Scientist: The target is UPF0235 protein EYQ85_02145, from Archaea.

Target sequence: MEDCSAAINLSESGVLIAIEVQPGARHEGLVGFNEWRQRLQIAVRAPPQDGKANSSILDLFSELLELPVSRIKISSGHTSRKKTMMISESSLEEIVEKINELLHEVS

Starting binder: QKIYRLSEIELPESEYEDMDEKEKELIENAKKKSSGLSFKSKKEAREYAEKNGLKMYGFNFAFPDEPILRIAIFVDKKTGEVVAGVRIQ

A model of the two together, with the target as the first chain:
């Protein structure tokens, strides 16, 4: 079973999730977990430099975590394939557990 | 549906651009030791690794207009050497 906990850290502002973006996918969504780079893999249609990709990623995390989009930000890597998400007002343990459940479903 | 052995696959150049040297070495060695074994899930591959005393690394590669390629790389726990690279279907 995949374990995403290495990609997820607590900060003063919220829970940080390290992700990598895989562009050009026909279907947007959670791909899996890169165990070597320890990043959550997200597929999008648009290039990672594009604001549409960032908007899609925010909406995706809102849907996956069942949280309002207002609690979700991209804290770094706005134009990079390697991005960091920030989830405010959330428990580290709850976020890790939810993402591990989702990873089990896609694998 | 095509069956892909790891040795037969050219990864997008952008995938290599994000890899460190150890990751590149792991992937290239797995391609050299591509196995005809395949698994229906990463769970099945992990069970095989445990049964055979191996460490497993899972990888996922997205391609335009193709299904996601999912693979497992089995590594000898003592030496760190790649034993096999296999596809997850």
């Amino acid at each position: 079973m995949e374990d995403c906990s290495a990609a997820i850290n607590l900060s003063e502002s919220g829970v940080l999730i390290a992700i990598e973006v895989q562009p050009g996918a026909r279907h947007e969504g959670l791909v899996g977990f890169n165990e070597w780079r320890q990043r959550l893999q997200i597929a999008v249609r648009a290039p990672p430099q594009d604001g549409k990709a960032n908007s899609s990623i925010l909406d995706l995390f809102s849907e996956l975590l069942e949280l309002p989009v207002s609690r979700i930000k991209i804290s770094s890597g706005h134009t990079s394939r390697k991005k960091t998400m920030m989830i405010s007002e959330s428990s580290l343990e709850e976020i890790v557990e939810k993402i591990n459940e989702l990873l089990h479903e896609v694998s | 549906q095509k069956i892909y052995r790891l040795s037969e696959i050219e990864l997008p150049e952008s995938e290599y651009e994000d890899m460190d040297e150890k990751e590149k070495e792991l992937i290239e060695n797995a391609k050299k030791k591509s196995s005809g074994l395949s698994f229906k899930s990463k769970k099945e591959a992990r069970e095989y690794a445990e049964k055979n005393g191996l460490k497993m690394y899972g990888f996922n590669f997205a391609f335009p207009d193709e299904p996601i390629l999912r693979i497992a790389i089995f590594v000898d726990k003592k030496t760190g050497e790649v034993v096999a690279g296999v596809r997850i279907q």

Colleague: All the structures and binding outcomes here are computer predictions, not measurements.

Scientist: Assuming a binder with Arg46 to Trp and Pro64 to Val were built, would it beat the starting design?

Colleague: Probably not; they're predicted to be even. Arg46, in the third helix, gives up a salt bridge with the target's Glu35, and Trp only grazes the target's Met1. Loop residue 64 loses a faint contact. That bridge looks dispensable, and the starting design stays.

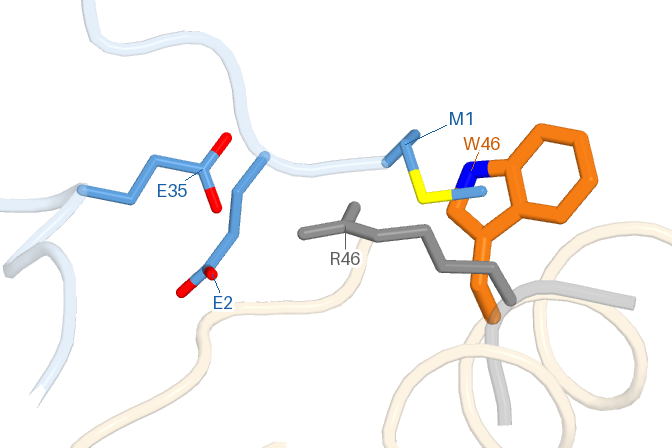
Arg46 to Trp near the target's Met1, Glu2 and Glu35, with the old side chain gray, the new one orange and target residues blue. Each close-up shows one of several predicted models, with close polar atoms joined by dashes; some don't hold up in repeat predictions, and the text doesn't count them.

Scientist: If Asn60 to Asp and Asp65 to Thr were the only differences, would binding remain the same?

Colleague: Yes, roughly, in the prediction. On the first strand, Asp60 keeps backbone hydrogen bonds to the target's Gln22 and Gln41, but loses Asn's bond to the target's Phe33 and sits near its like-charged Glu2. Loop residue 65 loses a salt bridge with the target's Arg26. A new backbone bond from binder Ala62 may compensate. Neither swap is kept.

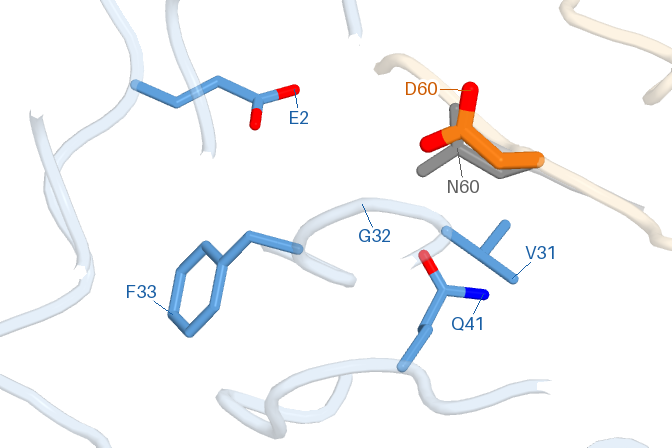
Asn60 to Asp beside the target's Glu2, Phe33 and Gln41.

Scientist: Do Lys22 to Arg and Glu23 to Ile tend to improve or spoil binding?

Colleague: They're predicted to spoil it badly, leaving no reliable bound arrangement. Both original residues, in the second helix, lie against the target's Trp36, and Glu23 pairs with its Arg37. Ile cannot form that salt bridge, a plausible cause, though Arg22 may contribute.

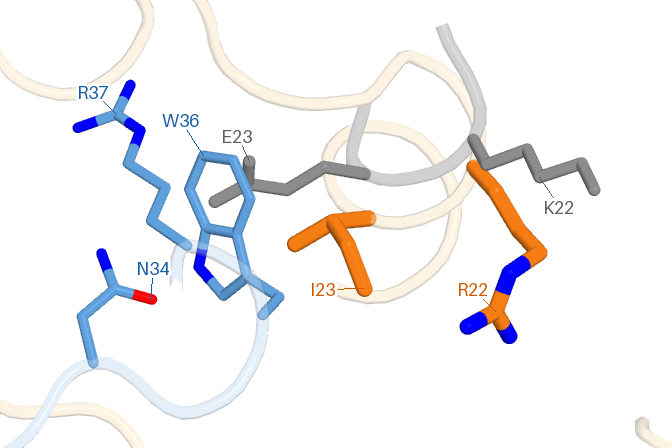
Lys22 to Arg and Glu23 to Ile by the target's Trp36 and Arg37.

Scientist: Would Lys42 to Ile with Tyr57 to Phe tighten or loosen the grip?

Colleague: Neither, by the predictions. Position 42, in the third helix, trades a salt bridge with the target's Glu2 for contact with its Ser107. On the first strand, Phe57 still rests against the target's Trp36, needing no hydroxyl to do so. The starting design stays.

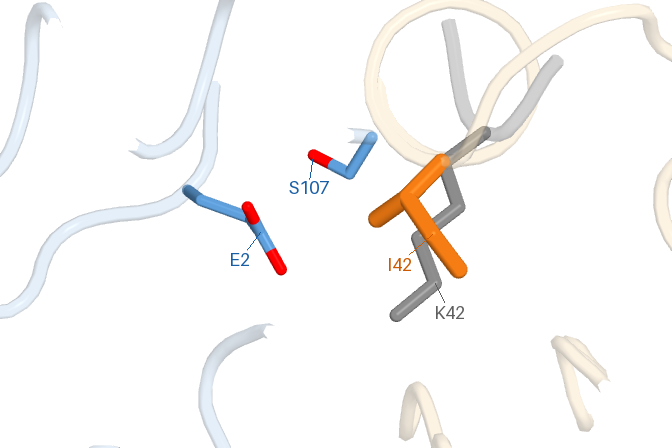
Lys42 to Ile near the target's Glu2 and Ser107.

Scientist: Does Asp20 to Thr with Arg70 to Lys raise, lower or preserve binding?

Colleague: It lowers predicted binding, and the placement becomes uncertain. Loop residue Asp20 hydrogen-bonds to the target's Trp36, and Arg70, on the second strand, to the backbone of its Val31. Lys keeps the charge but has less reach; either swap could be responsible.

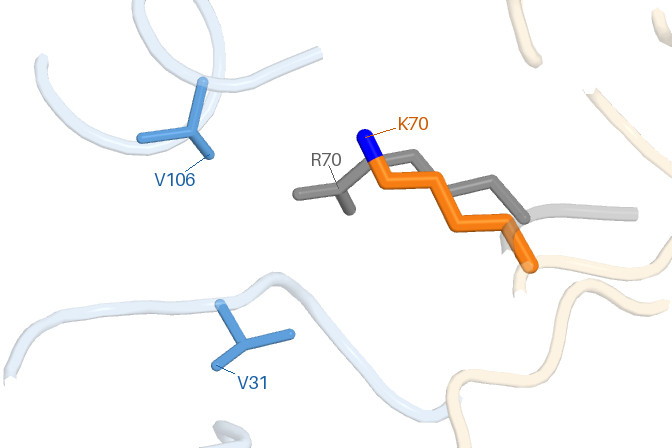
Arg70 to Lys near the target's Val31 and Val106.

Scientist: Do Glu23 to Arg and Tyr57 to Phe leave affinity intact?

Colleague: No, predicted affinity drops sharply, with no trustworthy complex. Phe57 was tolerated earlier, so suspicion falls on Arg23, which puts a positive charge where Glu paired with the target's Arg37.

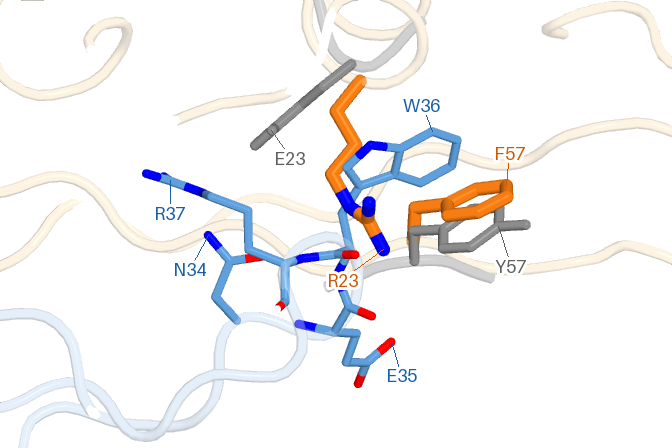
Glu23 to Arg and Tyr57 to Phe, overlaid on the earlier design's pose, by the target's Glu35, Trp36 and Arg37.

Scientist: Would a variant with Lys42 to Gln and Pro64 to Ser beat the starting design?

Colleague: Most likely, yes, the predictions say. Gln42 exchanges the salt bridge with the target's Glu2 for a backbone-to-backbone hydrogen bond with its Ser107. The more flexible Ser64 brushes the target's Gly24, Ala25 and Arg26, and binder Arg46 now meets the target's Met1 and Glu2. The credit can't be divided; both swaps carry forward into the best design so far.

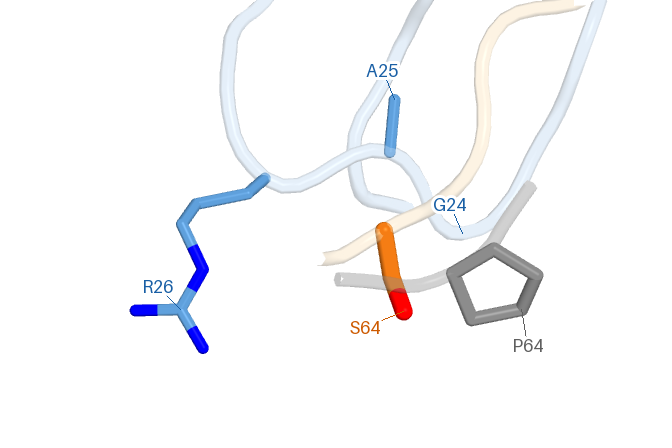
Pro64 to Ser beside the target's Gly24, Ala25 and Arg26.

Scientist: With Tyr57 to Asn and Arg70 to Ser, would binding remain the same?

Colleague: No, it's expected to decrease greatly, and no convincing complex emerges. Tyr57's ring lay against the target's Glu35 and Trp36, while Arg70 reached the backbone of the target's Val31 and Val106. Both replacements are probably too small to do those jobs.

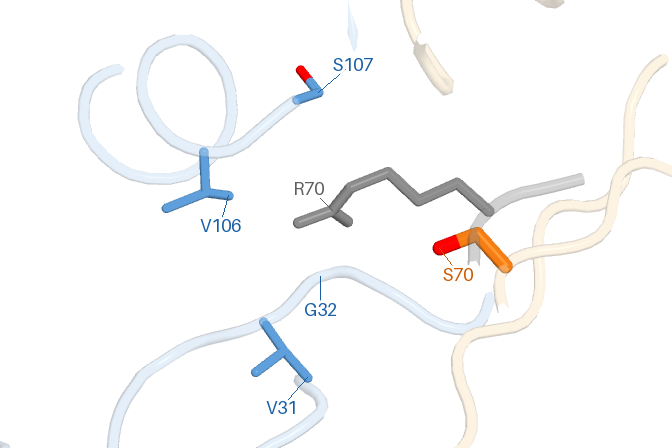
Arg70 to Ser near the target's Val31, Val106 and Ser107.

Scientist: Do Asp18 to Gln and Phe59 to Ile tend to improve or spoil binding?

Colleague: They're predicted to improve it greatly. In the first helix, Gln18 loses Asp's salt bridge with the target's Arg81 but still lies against it, and its backbone bond moves from the target's Arg37 to Lys82. On the first strand, Ile59 meets the target's Asn34, where Phe met Trp36. Binder Gly58 gains a backbone-to-backbone bond with the target's Glu35, so the smaller Ile may let the strand settle closer, though neither swap is tested alone. This becomes the best design so far.

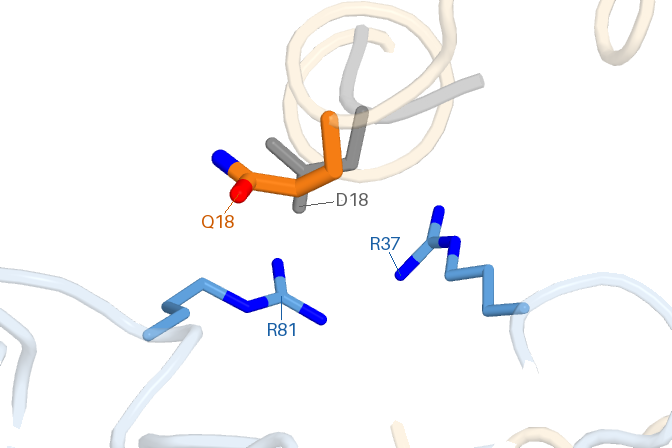
Asp18 to Gln near the target's Arg37 and Arg81.

Scientist: Would Gln18 to Met with Gly58 to Lys tighten or loosen the grip?

Colleague: Neither, likely, in the computed comparison. Met18 keeps Gln's contacts and also touches the target's Glu20. Lys58 retains the backbone bonds to the target's Glu35 and adds a salt bridge with its Glu2. The extra contacts bring no clear gain, and neither swap is kept.

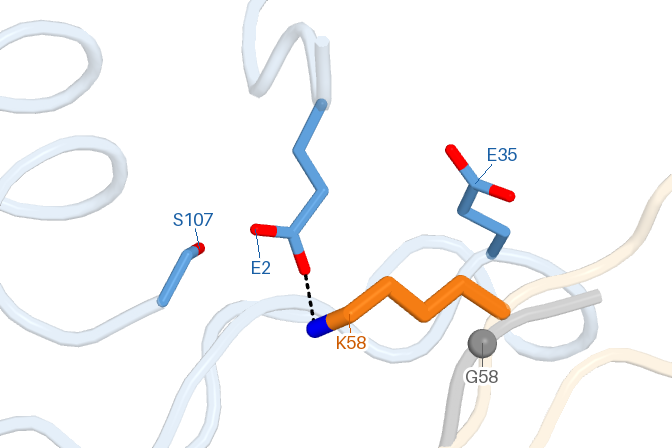
Gly58 to Lys near the target's Glu2, Glu35 and Ser107.

Scientist: Does Gly58 to Lys with Ser64 to Lys raise, lower or preserve binding?

Colleague: Lowers it, as modelled. Lys58 makes the same salt bridge, and Lys64 only skims the target's loop from Gly24 to Arg26. A positive charge near that arginine could be unfavorable, but the contacts don't establish a cause.

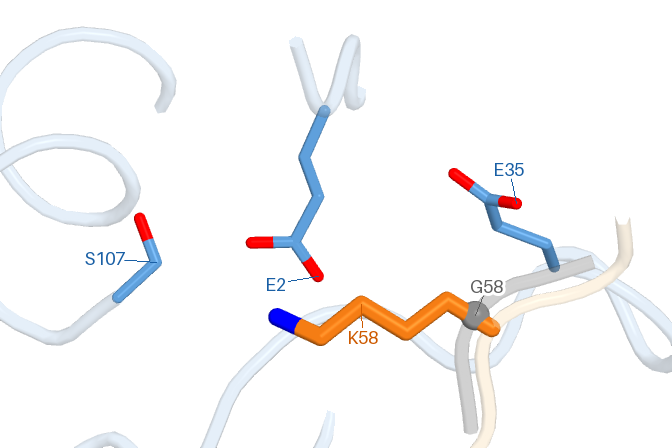
Gly58 to Lys with the target's Glu2, Glu35 and Ser107.

Scientist: Do Tyr57 to Phe and Gly58 to Lys leave affinity intact?

Colleague: No, predicted affinity drops. Phe57 keeps Tyr's contacts with the target's Glu35 and Trp36, and Lys58 again pairs with its Glu2. Nothing in those contacts explains the decline.

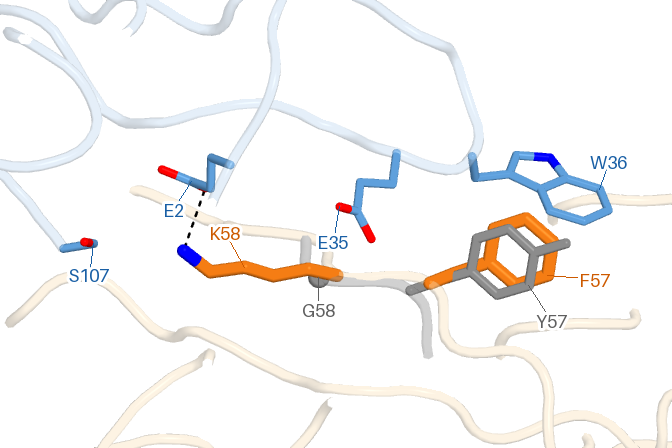
Tyr57 to Phe and Gly58 to Lys by the target's Glu2, Glu35 and Trp36.

Scientist: If Gln18 to Met and Lys77 to Glu were built in, would that beat the best design so far?

Colleague: Probably not; the prediction has them even. Met18 spreads across the target's Glu20, Arg37, Arg81 and Lys82, keeping the backbone bond, while loop residue 77 makes no lasting contact with either charge. Position 18 seems to accept either long, uncharged side chain. Gln stays.

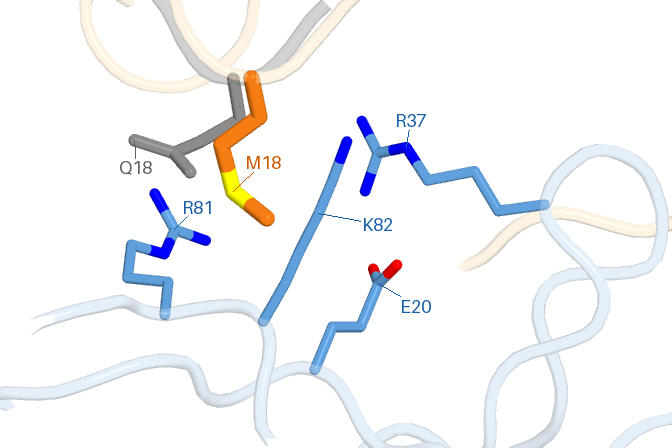
Gln18 to Met among the target's Glu20, Arg37, Arg81 and Lys82.

Scientist: If Tyr57 to Phe and Val75 to Phe were the only differences, would binding remain the same?

Colleague: No, it's predicted to decrease. Phe57 still meets the target's Glu35 and Trp36, and position 75, on the second strand, stays off the interface. Tyr's hydroxyl may matter more in this design than at the start, or the bulky Phe75 may disturb the binder's fold; the contacts can't say.

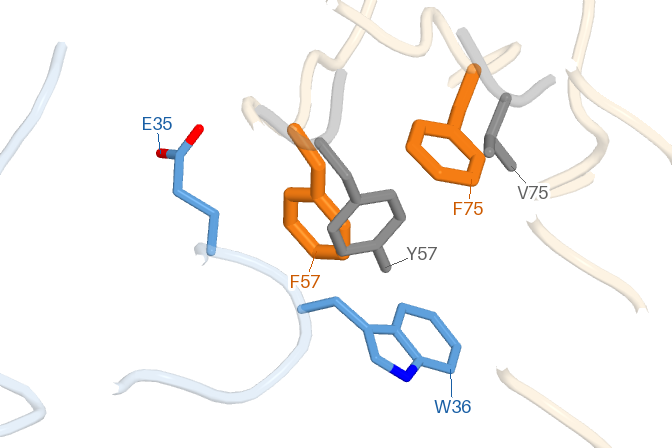
Tyr57 to Phe and Val75 to Phe, with the target's Glu35 and Trp36.

Scientist: Do Asn60 to Glu and Ala62 to Lys tend to improve or spoil binding?

Colleague: They spoil predicted binding severely, leaving the binder without a dependable position. Asn60 hydrogen-bonded to the target's Phe33 backbone and Gln41, and loop residue Ala62 nestled against the target's Gln22 and Val31. Since Asp60 was tolerated earlier, crowding by longer side chains seems likelier than negative charge alone.

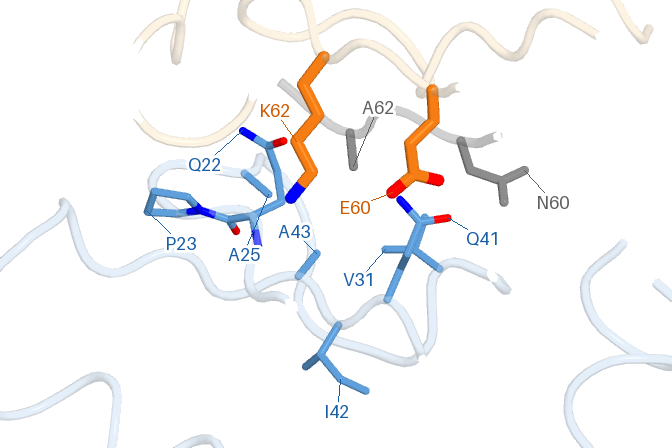
Asn60 to Glu and Ala62 to Lys, overlaid on the earlier design's pose, near the target's Gln22, Val31 and Gln41.

Scientist: Would Ile59 to His with Ile68 to His tighten or loosen the grip?

Colleague: Loosen it considerably, by the predictions. His59 only grazes the target's Asn34 and Trp36. Loop residue 68 still touches the target's Val31, but a polar ring is presumably a poorer partner for that hydrophobic side chain. Binder Ala62 also loses contact with the target's Gln22.

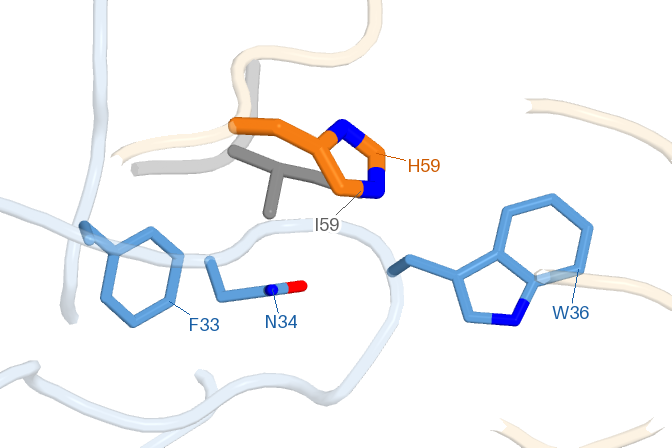
Ile59 to His near the target's Phe33, Asn34 and Trp36.

Scientist: Does Glu23 to His with Asn60 to Arg raise, lower or preserve binding?

Colleague: It lowers computed binding steeply, with no credible docked structure. His23 lacks the negative charge that paired with the target's Arg37, and Arg60 is probably too large for Asn's place by the target's Phe33 and Gln41. Either could suffice.

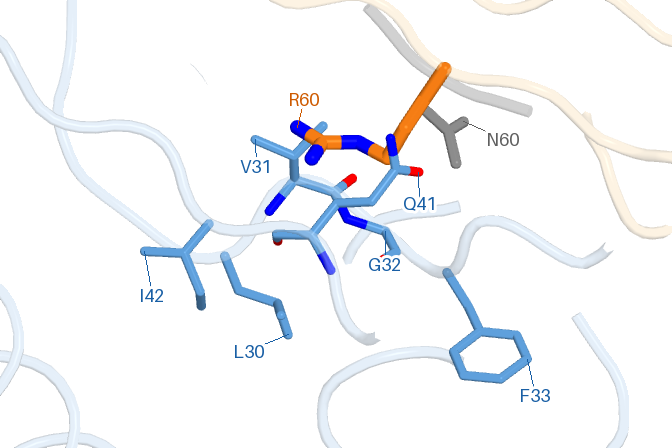
Asn60 to Arg, overlaid on the earlier design's pose, near the target's Val31, Phe33 and Gln41.

Scientist: Do Ile59 to Val and Phe63 to Tyr leave affinity intact?

Colleague: No, predicted affinity drops. The shorter Val59 makes only glancing contact with the target's Phe33, Asn34 and Gln41. Loop residue 63, previously off the interface, now meets the target's Gln22, while binder Ala62 loses that contact. Underfilling at 59 or a shifted loop could explain it.

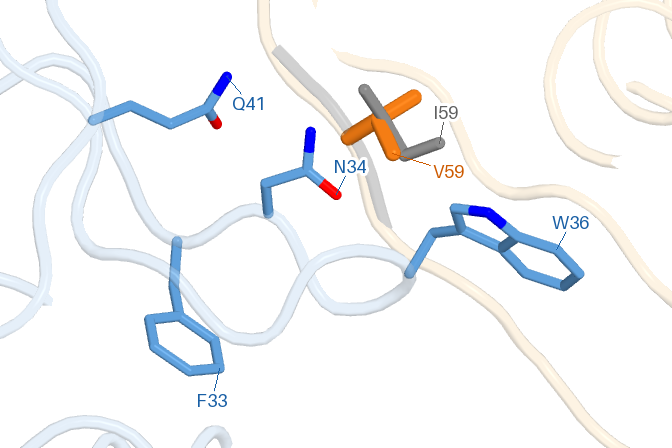
Ile59 to Val near the target's Phe33, Asn34, Trp36 and Gln41.

Scientist: Which design comes out best overall?

Colleague: The one carrying Asp18 to Gln, Lys42 to Gln, Phe59 to Ile and Pro64 to Ser. It's predicted to bind far better than the start, with a confidently modelled interface.

Final binder: QKIYRLSEIELPESEYEQMDEKEKELIENAKKKSSGLSFKSQKEAREYAEKNGLKMYGINFAFSDEPILRIAIFVDKKTGEVVAGVRIQ

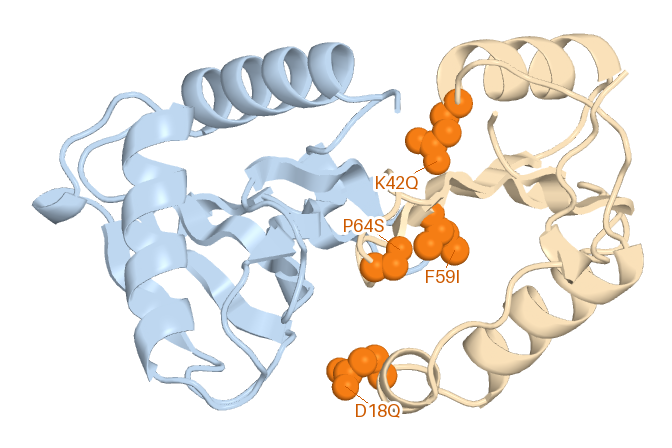
The final complex, with the target pale blue, the binder pale orange and side chains that differ from the start as orange spheres.

Scientist: So what does this target want from a binder?

Colleague: The predictions favor a first strand fitted closely along the target's Phe33 to Trp36: Tyr at 57, backbone bonding at 58, Ile at 59 and a short polar residue at 60. Around the target's Val31, they favor the binder's small Ala62, hydrophobic Ile68 and long, hydrogen-bonding Arg70. The binder's second helix supplies Leu26 against the target's Trp36 and an acidic residue at 23 for its Arg37. Long, uncharged Gln or Met suits binder position 18, beside the target's Arg81 and Lys82. Gln42 and Ser64 help as a pair, though neither holds a firm contact in the final model.

With the caution that every swap came paired, the predictions argue against removing the charge at 23, putting long side chains at 60 and 62, shrinking 57 or 70, and replacing Ile59 with His or Val. An added salt bridge is no guarantee either: Lys58 forms one each time and never yields a predicted gain.